# A minibinder for a CinA C-terminal domain protein

The target is a CinA C-terminal domain-containing protein from Mollicutes, possibly represented here by a single domain. Its binding site combines helices, loops and a short stretch of strand.

Target sequence: MIDAEKYKTWVINKISSFFLIDCGDFMSLKKLVKLLIKTNLTISTCESFTGGLFSNLITNIKNSSKIFYGSFVCYQTIFKEDILNIDKQVIKKDGVISFECAKEMLIKTYKLTKTNIVVSFTGNAGPNSMENKPVGLAYIGVFYNNDIKVFKFKPKFVISRKFFKKRAIKFIVKKINQIVLF

Starting minibinder, 72 residues: QAVFEFRVGRVELVLIQDKEDPDKWHLLLYPSDDDDDDDDDNDDPRFVFTNFDPDNPRQMSAVLRGIRLLLQ

Structure prediction before any mutation:
Amino acid sequence: MIDAEKYKTWVINKISSFFLIDCGDFMSLKKLVKLLIKTNLTISTCESFTGGLFSNLITNIKNSSKIFYGSFVCYQTIFKEDILNIDKQVIKKDGVISFECAKEMLIKTYKLTKTNIVVSFTGNAGPNSMENKPVGLAYIGVFYNNDIKVFKFKPKFVISRKFFKKRAIKFIVKKINQIVLF
Amino acid sequence: QAVFEFRVGRVELVLIQDKEDPDKWHLLLYPSDDDDDDDDDNDDPRFVFTNFDPDNPRQMSAVLRGIRLLLQ
Repeated sequence: MIDAEKYKTWVINKISSFFLIDCGDFMSLKKLVKLLIKTNLTISTCESFTGGLFSNLITNIKNSSKIFYGSFVCYQTIFKEDILNIDKQVIKKDGVISFECAKEMLIKTYKLTKTNIVVSFTGNAGPNSMENKPVGLAYIGVFYNNDIKVFKFKPKFVISRKFFKKRAIKFIVKKINQIVLF
Repeated sequence: QAVFEFRVGRVELVLIQDKEDPDKWHLLLYPSDDDDDDDDDNDDPRFVFTNFDPDNPRQMSAVLRGIRLLLQ
């Protein structure tokens, strides 16, 4: 048995004989934050399954306080209902892992924060299924320029809760760049 | 369960340790972040190499071909 870091190094060394390898992380998020600073576009977030990870990654970037207003971490259903005032009928009908819940999270957050961009995350990173829906299903919303887009995020491989959250964030950063630049 | 991520250009590579057998590792190759994706596209790997052994020349050749294809 070889330890995990040594296995990683072994694979990287083999591939590096043929290709230049880049081990940097969250480069697209860094570029997005720099773009938001340059264009003076503010952002706030409403996170459920991501647990504040998106907000944490944003605040790790220099000068993010110029554009990052804040976040709600609305982990439980009752928090969404009682604190964000998301309509209980939306949750009863569609559940929290839904297009409509992701949309309501955007609307309710925007009402409070008034930032140029709002991002919402709701879904299930596992290990157990919820609402008769598969593990690894999320809906991620973006509010920008009085328009709402909600994306269904359902990768074939969840792998782990931590990995699923990171892929969801990388996915939506790509979408935000597309929305803001075009 | 160990998970490592790295890139060759725009191609993302993910090494994952098997949940049941710590001596087994899998390598996933993800395509680039281009604008041609559908709105409903999931974040799925284009190639999956299960029980990957970097000293196996046939497996390594397949991985290198996969990387070259995704770099096109």

All structures and binding effects below are computed, so they are plausible estimates rather than measurements. Each trial mutates the current lead, the best design so far.

## The strands and the acidic loop

Trial 1 combines V14I, L28Y and Y30L, at strand positions that rest against target Phe163, Phe157 and Arg167, respectively. With these mutations in place, predicted binding falls sharply. No reliable complex emerges, so the contacts cannot explain the loss.

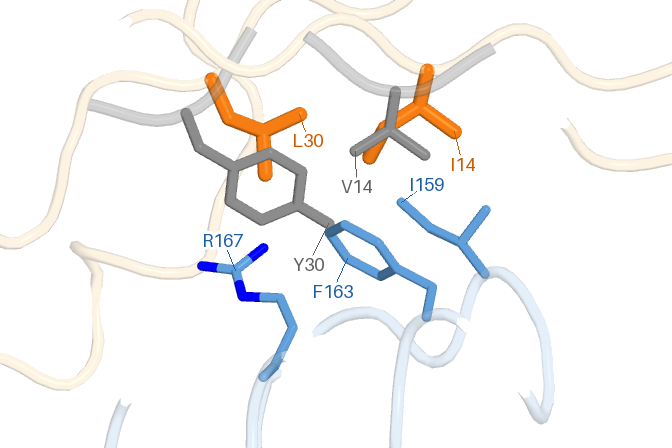
Y30L and V14I near target Ile159, Phe163 and Arg167, with old side chains gray, new ones orange and target residues blue. In every panel, a dashed line is a polar contact in that particular model; the text counts only contacts that most of the models share.

Trial 2 makes D36A and D43G in the binder's acidic loop. Asp36 has no stable partner, while Asp43 touches target Phe153 and forms a salt bridge with Arg167. The modelled interface is about as good as the current lead's, so the lead stays. Gly43 loses the bridge, but binder Asp38 and Asp41 now pair with target Lys174, perhaps compensating.

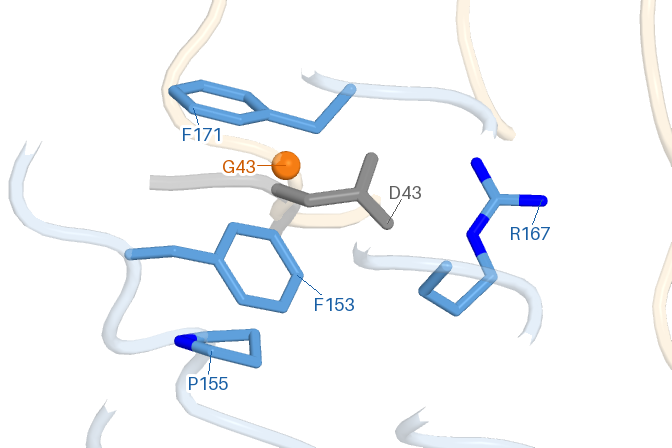
D43G near target Phe153, Pro155, Arg167 and Phe171.

Trial 3 introduces F4Y, E12R and P22D. Binder Phe4 lies against target Ala4, Glu5 and Lys8, Glu12 pairs with target Arg167, and Pro22 touches target Met1. Computationally, this variant binds far less favorably than the current lead. Its placement is uncertain, although repulsion between the new arginine and Arg167 is a plausible contributor.

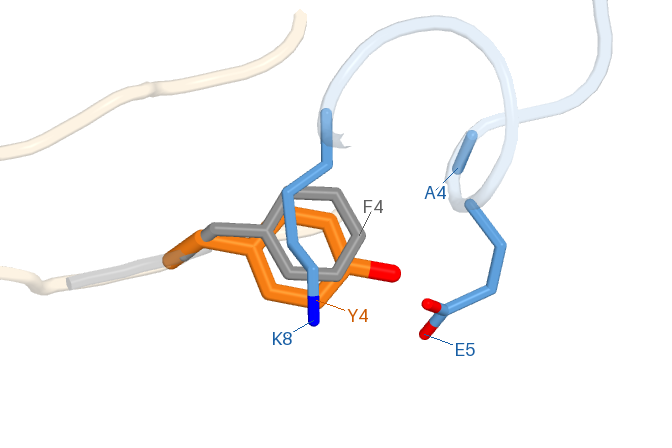
F4Y, overlaid on the earlier design's pose, near target Ala4, Glu5 and Lys8.

Trial 4 pairs Q1M with D43G, replacing a glutamine that grazes target Ile159 and Ser160 and the aspartate that bridges to Arg167. With both in place, predicted binding stays roughly level, and neither is kept. Binder Met1 settles against Ile159, possibly offsetting lost salt bridges to target Arg167 and Lys170.

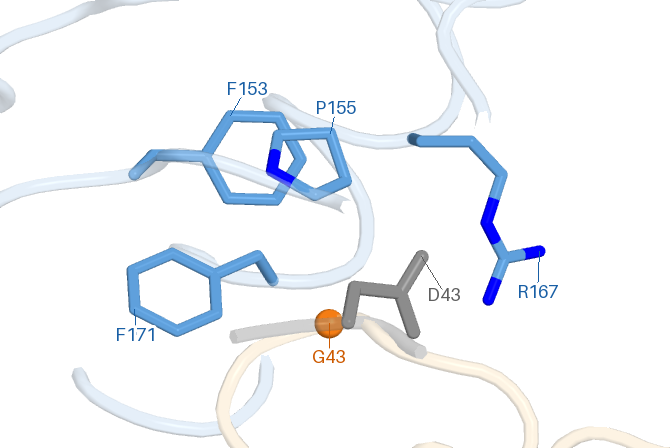
D43G beside target Phe153, Pro155, Arg167 and Phe171.

Trial 5 makes E5V, I16Q and K19L. Binder Glu5 touches target Phe163 and pairs with Lys166 and Lys170; binder Ile16 and, faintly, Lys19 meet target Ile159. The interface is predicted to be worse than the current lead's. None of the replacements holds a steady contact, suggesting a cost in both charge pairing and packing.

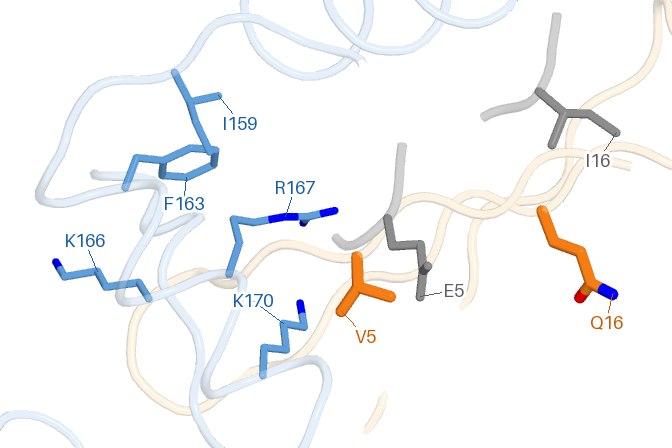
E5V and I16Q near target Ile159, Phe163, Lys166 and Lys170.

Trial 6 combines I16A, D41E and D43G. The old residues respectively rest on target Ile159, brush Phe171 and pair with Arg167. Computationally, this binder compares favorably with the current lead and replaces it. Ala16 still reaches Ile159, now joined by binder Val3 and Lys19, while Gly43 hydrogen-bonds to Arg167 through its backbone. Glu41 remains peripheral. Smaller side chains at 16 and 43 may allow a closer fit, but no mutation can be credited alone.

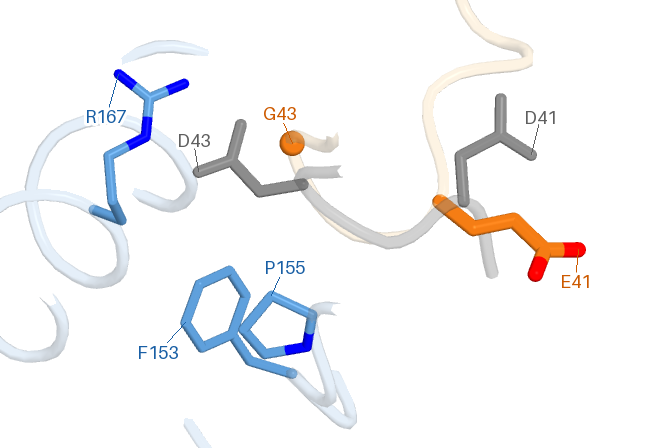
D43G and D41E near target Phe153, Pro155 and Arg167.

## The helix, polar contacts and neighboring loops

Trial 7 introduces E12D, L64F and L71F. Binder Glu12 pairs with target Arg167 and Lys170. Both leucines, on the binder's helix, contact target Phe19, and Leu64 also meets Phe18. With these mutations, expected binding drops steeply. No dependable pose results; aspartate may be too short, or the added rings too bulky.

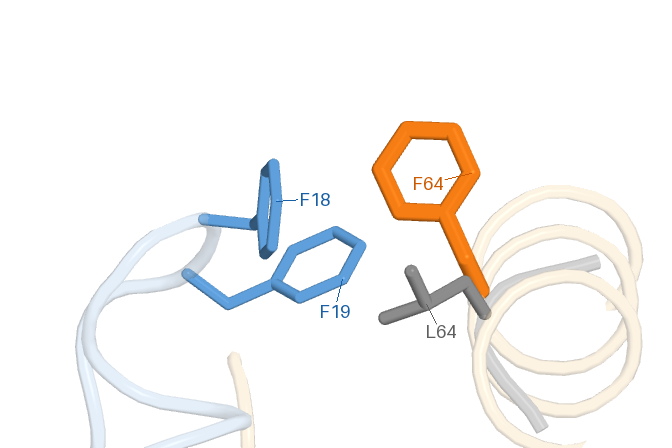
L64F near target Phe18 and Phe19.

Trial 8 makes S32G and D35S in the acidic loop, where Ser32 has no lasting contact and Asp35 grazes target Lys174. The modelled interface is better than the current lead's, and both mutations carry forward. Ser35 hydrogen-bonds to Lys174 through its backbone, and Gly32 lightly touches the same lysine. Together they may help the loop adopt a suitable shape.

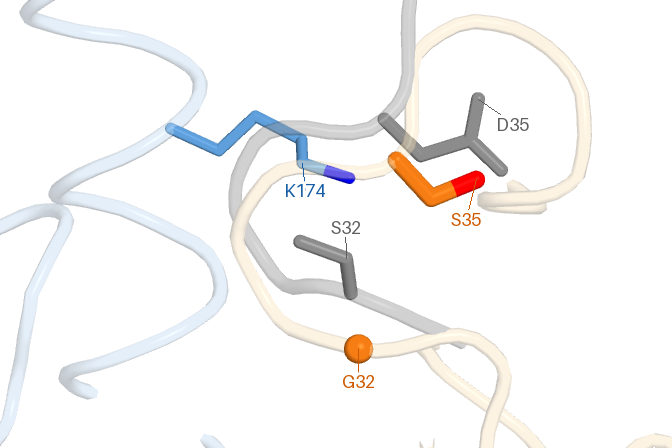
D35S and S32G near target Lys174.

Trial 9 combines E5S, R7K and V14F. Binder Glu5 and Val14 touch target Phe163, with Glu5 also bridging to Lys166. Binder Arg7 holds target Asp22 through a salt bridge and a backbone hydrogen bond. Computationally, the variant binds much less favorably than the current lead. It has no trustworthy placement, so weakened charge pairing and crowding at Phe163 are only possibilities.

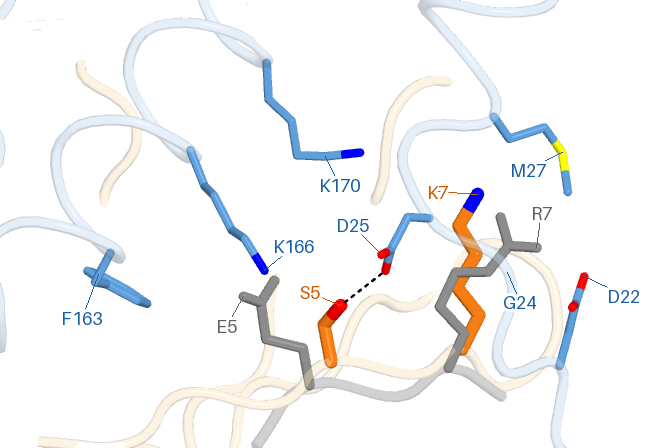
R7K and E5S near target Asp22, Gly24, Phe163 and Lys166.

Trial 10 makes D39E, P54E and L64G. In the binder's loops, Asp39 lacks a steady partner and Pro54 nestles against target Trp10, Val11 and Lys14. Helical Leu64 covers target Phe18 and Phe19. With these in place, predicted binding falls greatly. Glu54 gains a hydrogen bond to target Tyr7, but Gly64 scarcely reaches Phe19, and binder Leu71 loses it. Reduced hydrophobic packing probably outweighs the new bond.

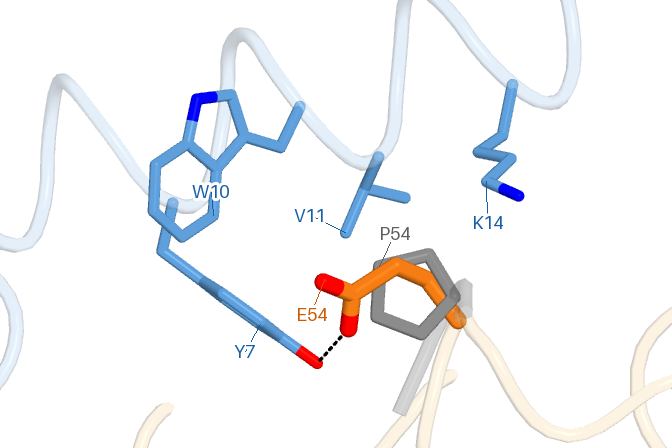
P54E near target Tyr7, Trp10, Val11 and Lys14.

## The target's N-terminal helix

Trial 11 pairs F4Y with F52M. Binder Phe4 contacts target Ala4, Glu5 and Lys8, while loop residue Phe52 touches target Val11 and bonds to Tyr7 through its backbone. The predicted interface is worse than the current lead's. Tyr4 adds a hydrogen bond to target Glu5, and Met52 keeps the backbone bond but loses Val11. That lost packing may matter, as may the cost of taking a hydroxyl out of water.

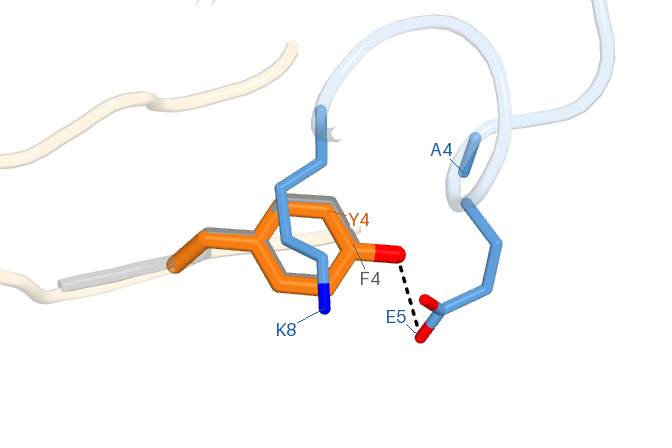
F4Y near target Ala4, Glu5 and Lys8.

Trial 12 makes L15F and W25R on the binder's strands. Leu15 meets target Tyr7, Lys8 and Val11, and Trp25 lies against target Ala4 and Tyr7. Computationally, this binder compares very unfavorably with the current lead. Arg25 bonds to the backbone of target Ile2 but leaves Ala4, and Phe15 loses Lys8. The original hydrophobic pair probably fits this helix more closely.

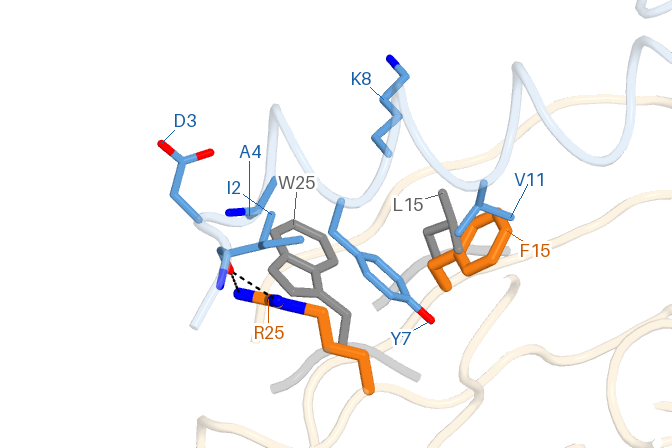
W25R and L15F near target Ile2, Ala4, Tyr7, Lys8 and Val11.

## Around the target's Lys154–Ser160 loop

Trial 13 combines two reversions, A16I and E41D, with D44N. Binder Ala16 touches target Ile159, Glu41 skims target Lys152 and Phe171, and Asp44 contacts target Pro155 and bonds to the Lys156 backbone. With these in place, predicted binding falls sharply. Ile16 keeps its contact, Asp41 has no steady one, and Asn44 retains the bond but loses Pro155. These modest differences do not explain so large a drop.

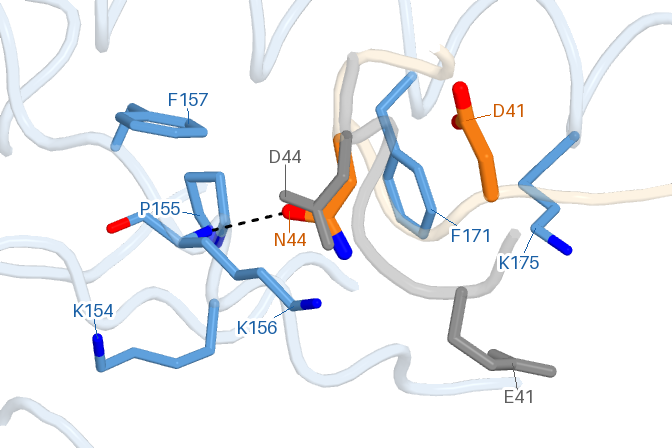
D44N and E41D near target Pro155, Lys156 and Phe171.

Trial 14 introduces V3A, E5Q and D23Y. Binder Val3 touches target Ile159, Glu5 engages target Phe163 and Lys166, and Asp23 meets target Met1. The modelled interface is far worse than the current lead's. Tyr23 keeps its neighbor, but Ala3 and Gln5 make only glancing contacts and the salt bridge disappears, which likely loosens the first strand's hold.

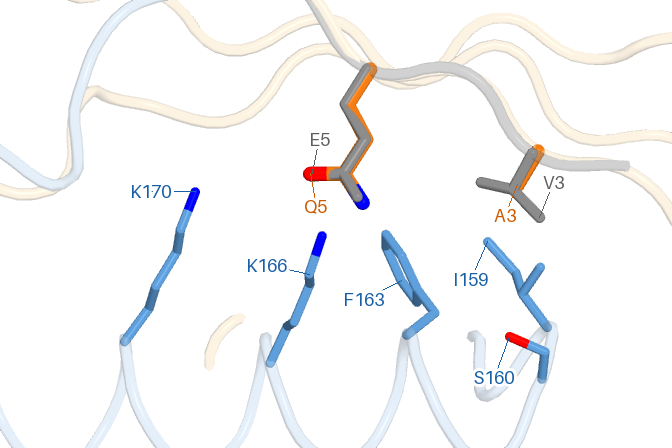
E5Q and V3A near target Ile159, Phe163, Lys166 and Lys170.

Trial 15 makes D44W and P45K, where the binder's loop follows target Pro155, Lys156 and Phe157. Computationally, the variant binds far less favorably than the current lead. No reliable arrangement is found, though losing aspartate's hydrogen bond and proline's rigidity could disrupt the loop.

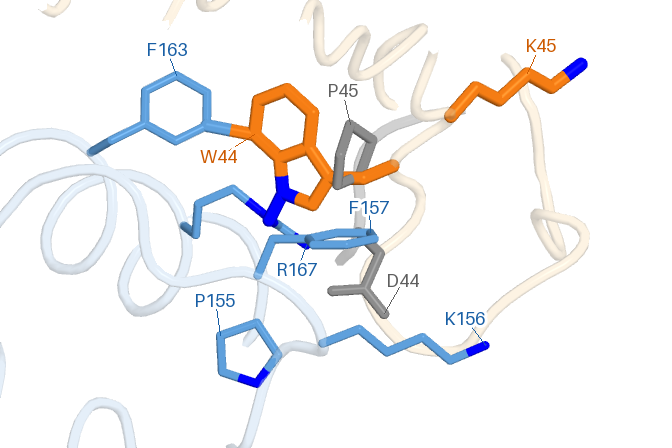
D44W and P45K near target Pro155, Lys156 and Phe157.

## The whole interface

The best design comes from trial 8. It carries I16A, S32G, D35S, D41E and D43G, and is predicted to bind far better than the start, with a confidently modelled interface.

Final sequence: QAVFEFRVGRVELVLAQDKEDPDKWHLLLYPGDDSDDDDDENGDPRFVFTNFDPDNPRQMSAVLRGIRLLLQ

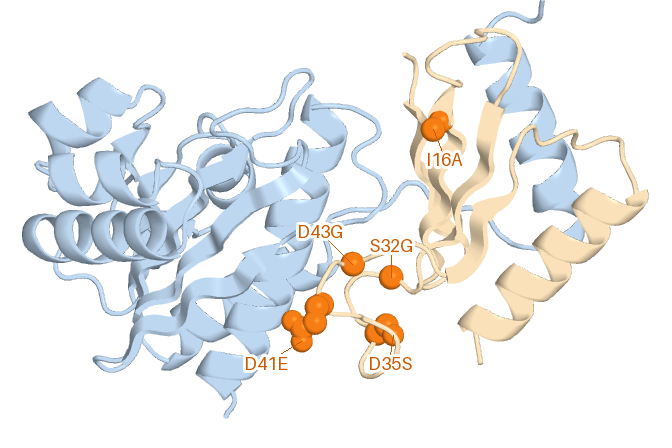
The final complex, with the target pale blue, the binder pale orange and side chains that differ from the start as orange spheres.

The predictions favor hydrophobic coverage of three target patches. Binder Phe4, Phe6, Leu15, Trp25, Phe52 and Pro54 line the N-terminal helix. Binder Leu64, Ile67 and Leu71 gather around target Phe19. Binder Val3, Val14, Ala16, Leu28, Tyr30 and Pro45 cover target Phe157, Ile159 and Phe163.

Around these patches, they favor glutamates at binder positions 5 and 12 facing target Lys166, Arg167 and Lys170, arginine at 7 facing target Asp22, and aspartate at 44 for the target's Lys156 backbone. Small residues at 32, 35 and 43 accompany new backbone hydrogen bonds, although Gly43 also appears in variants with no predicted gain.

Because the mutations come in groups, these preferences are inferences. The predictions disfavor combinations that remove the charge pairs at 5 and 12, enlarge already packed side chains, or swap hydrophobic contacts for charged residues or glycine, even when a new hydrogen bond appears.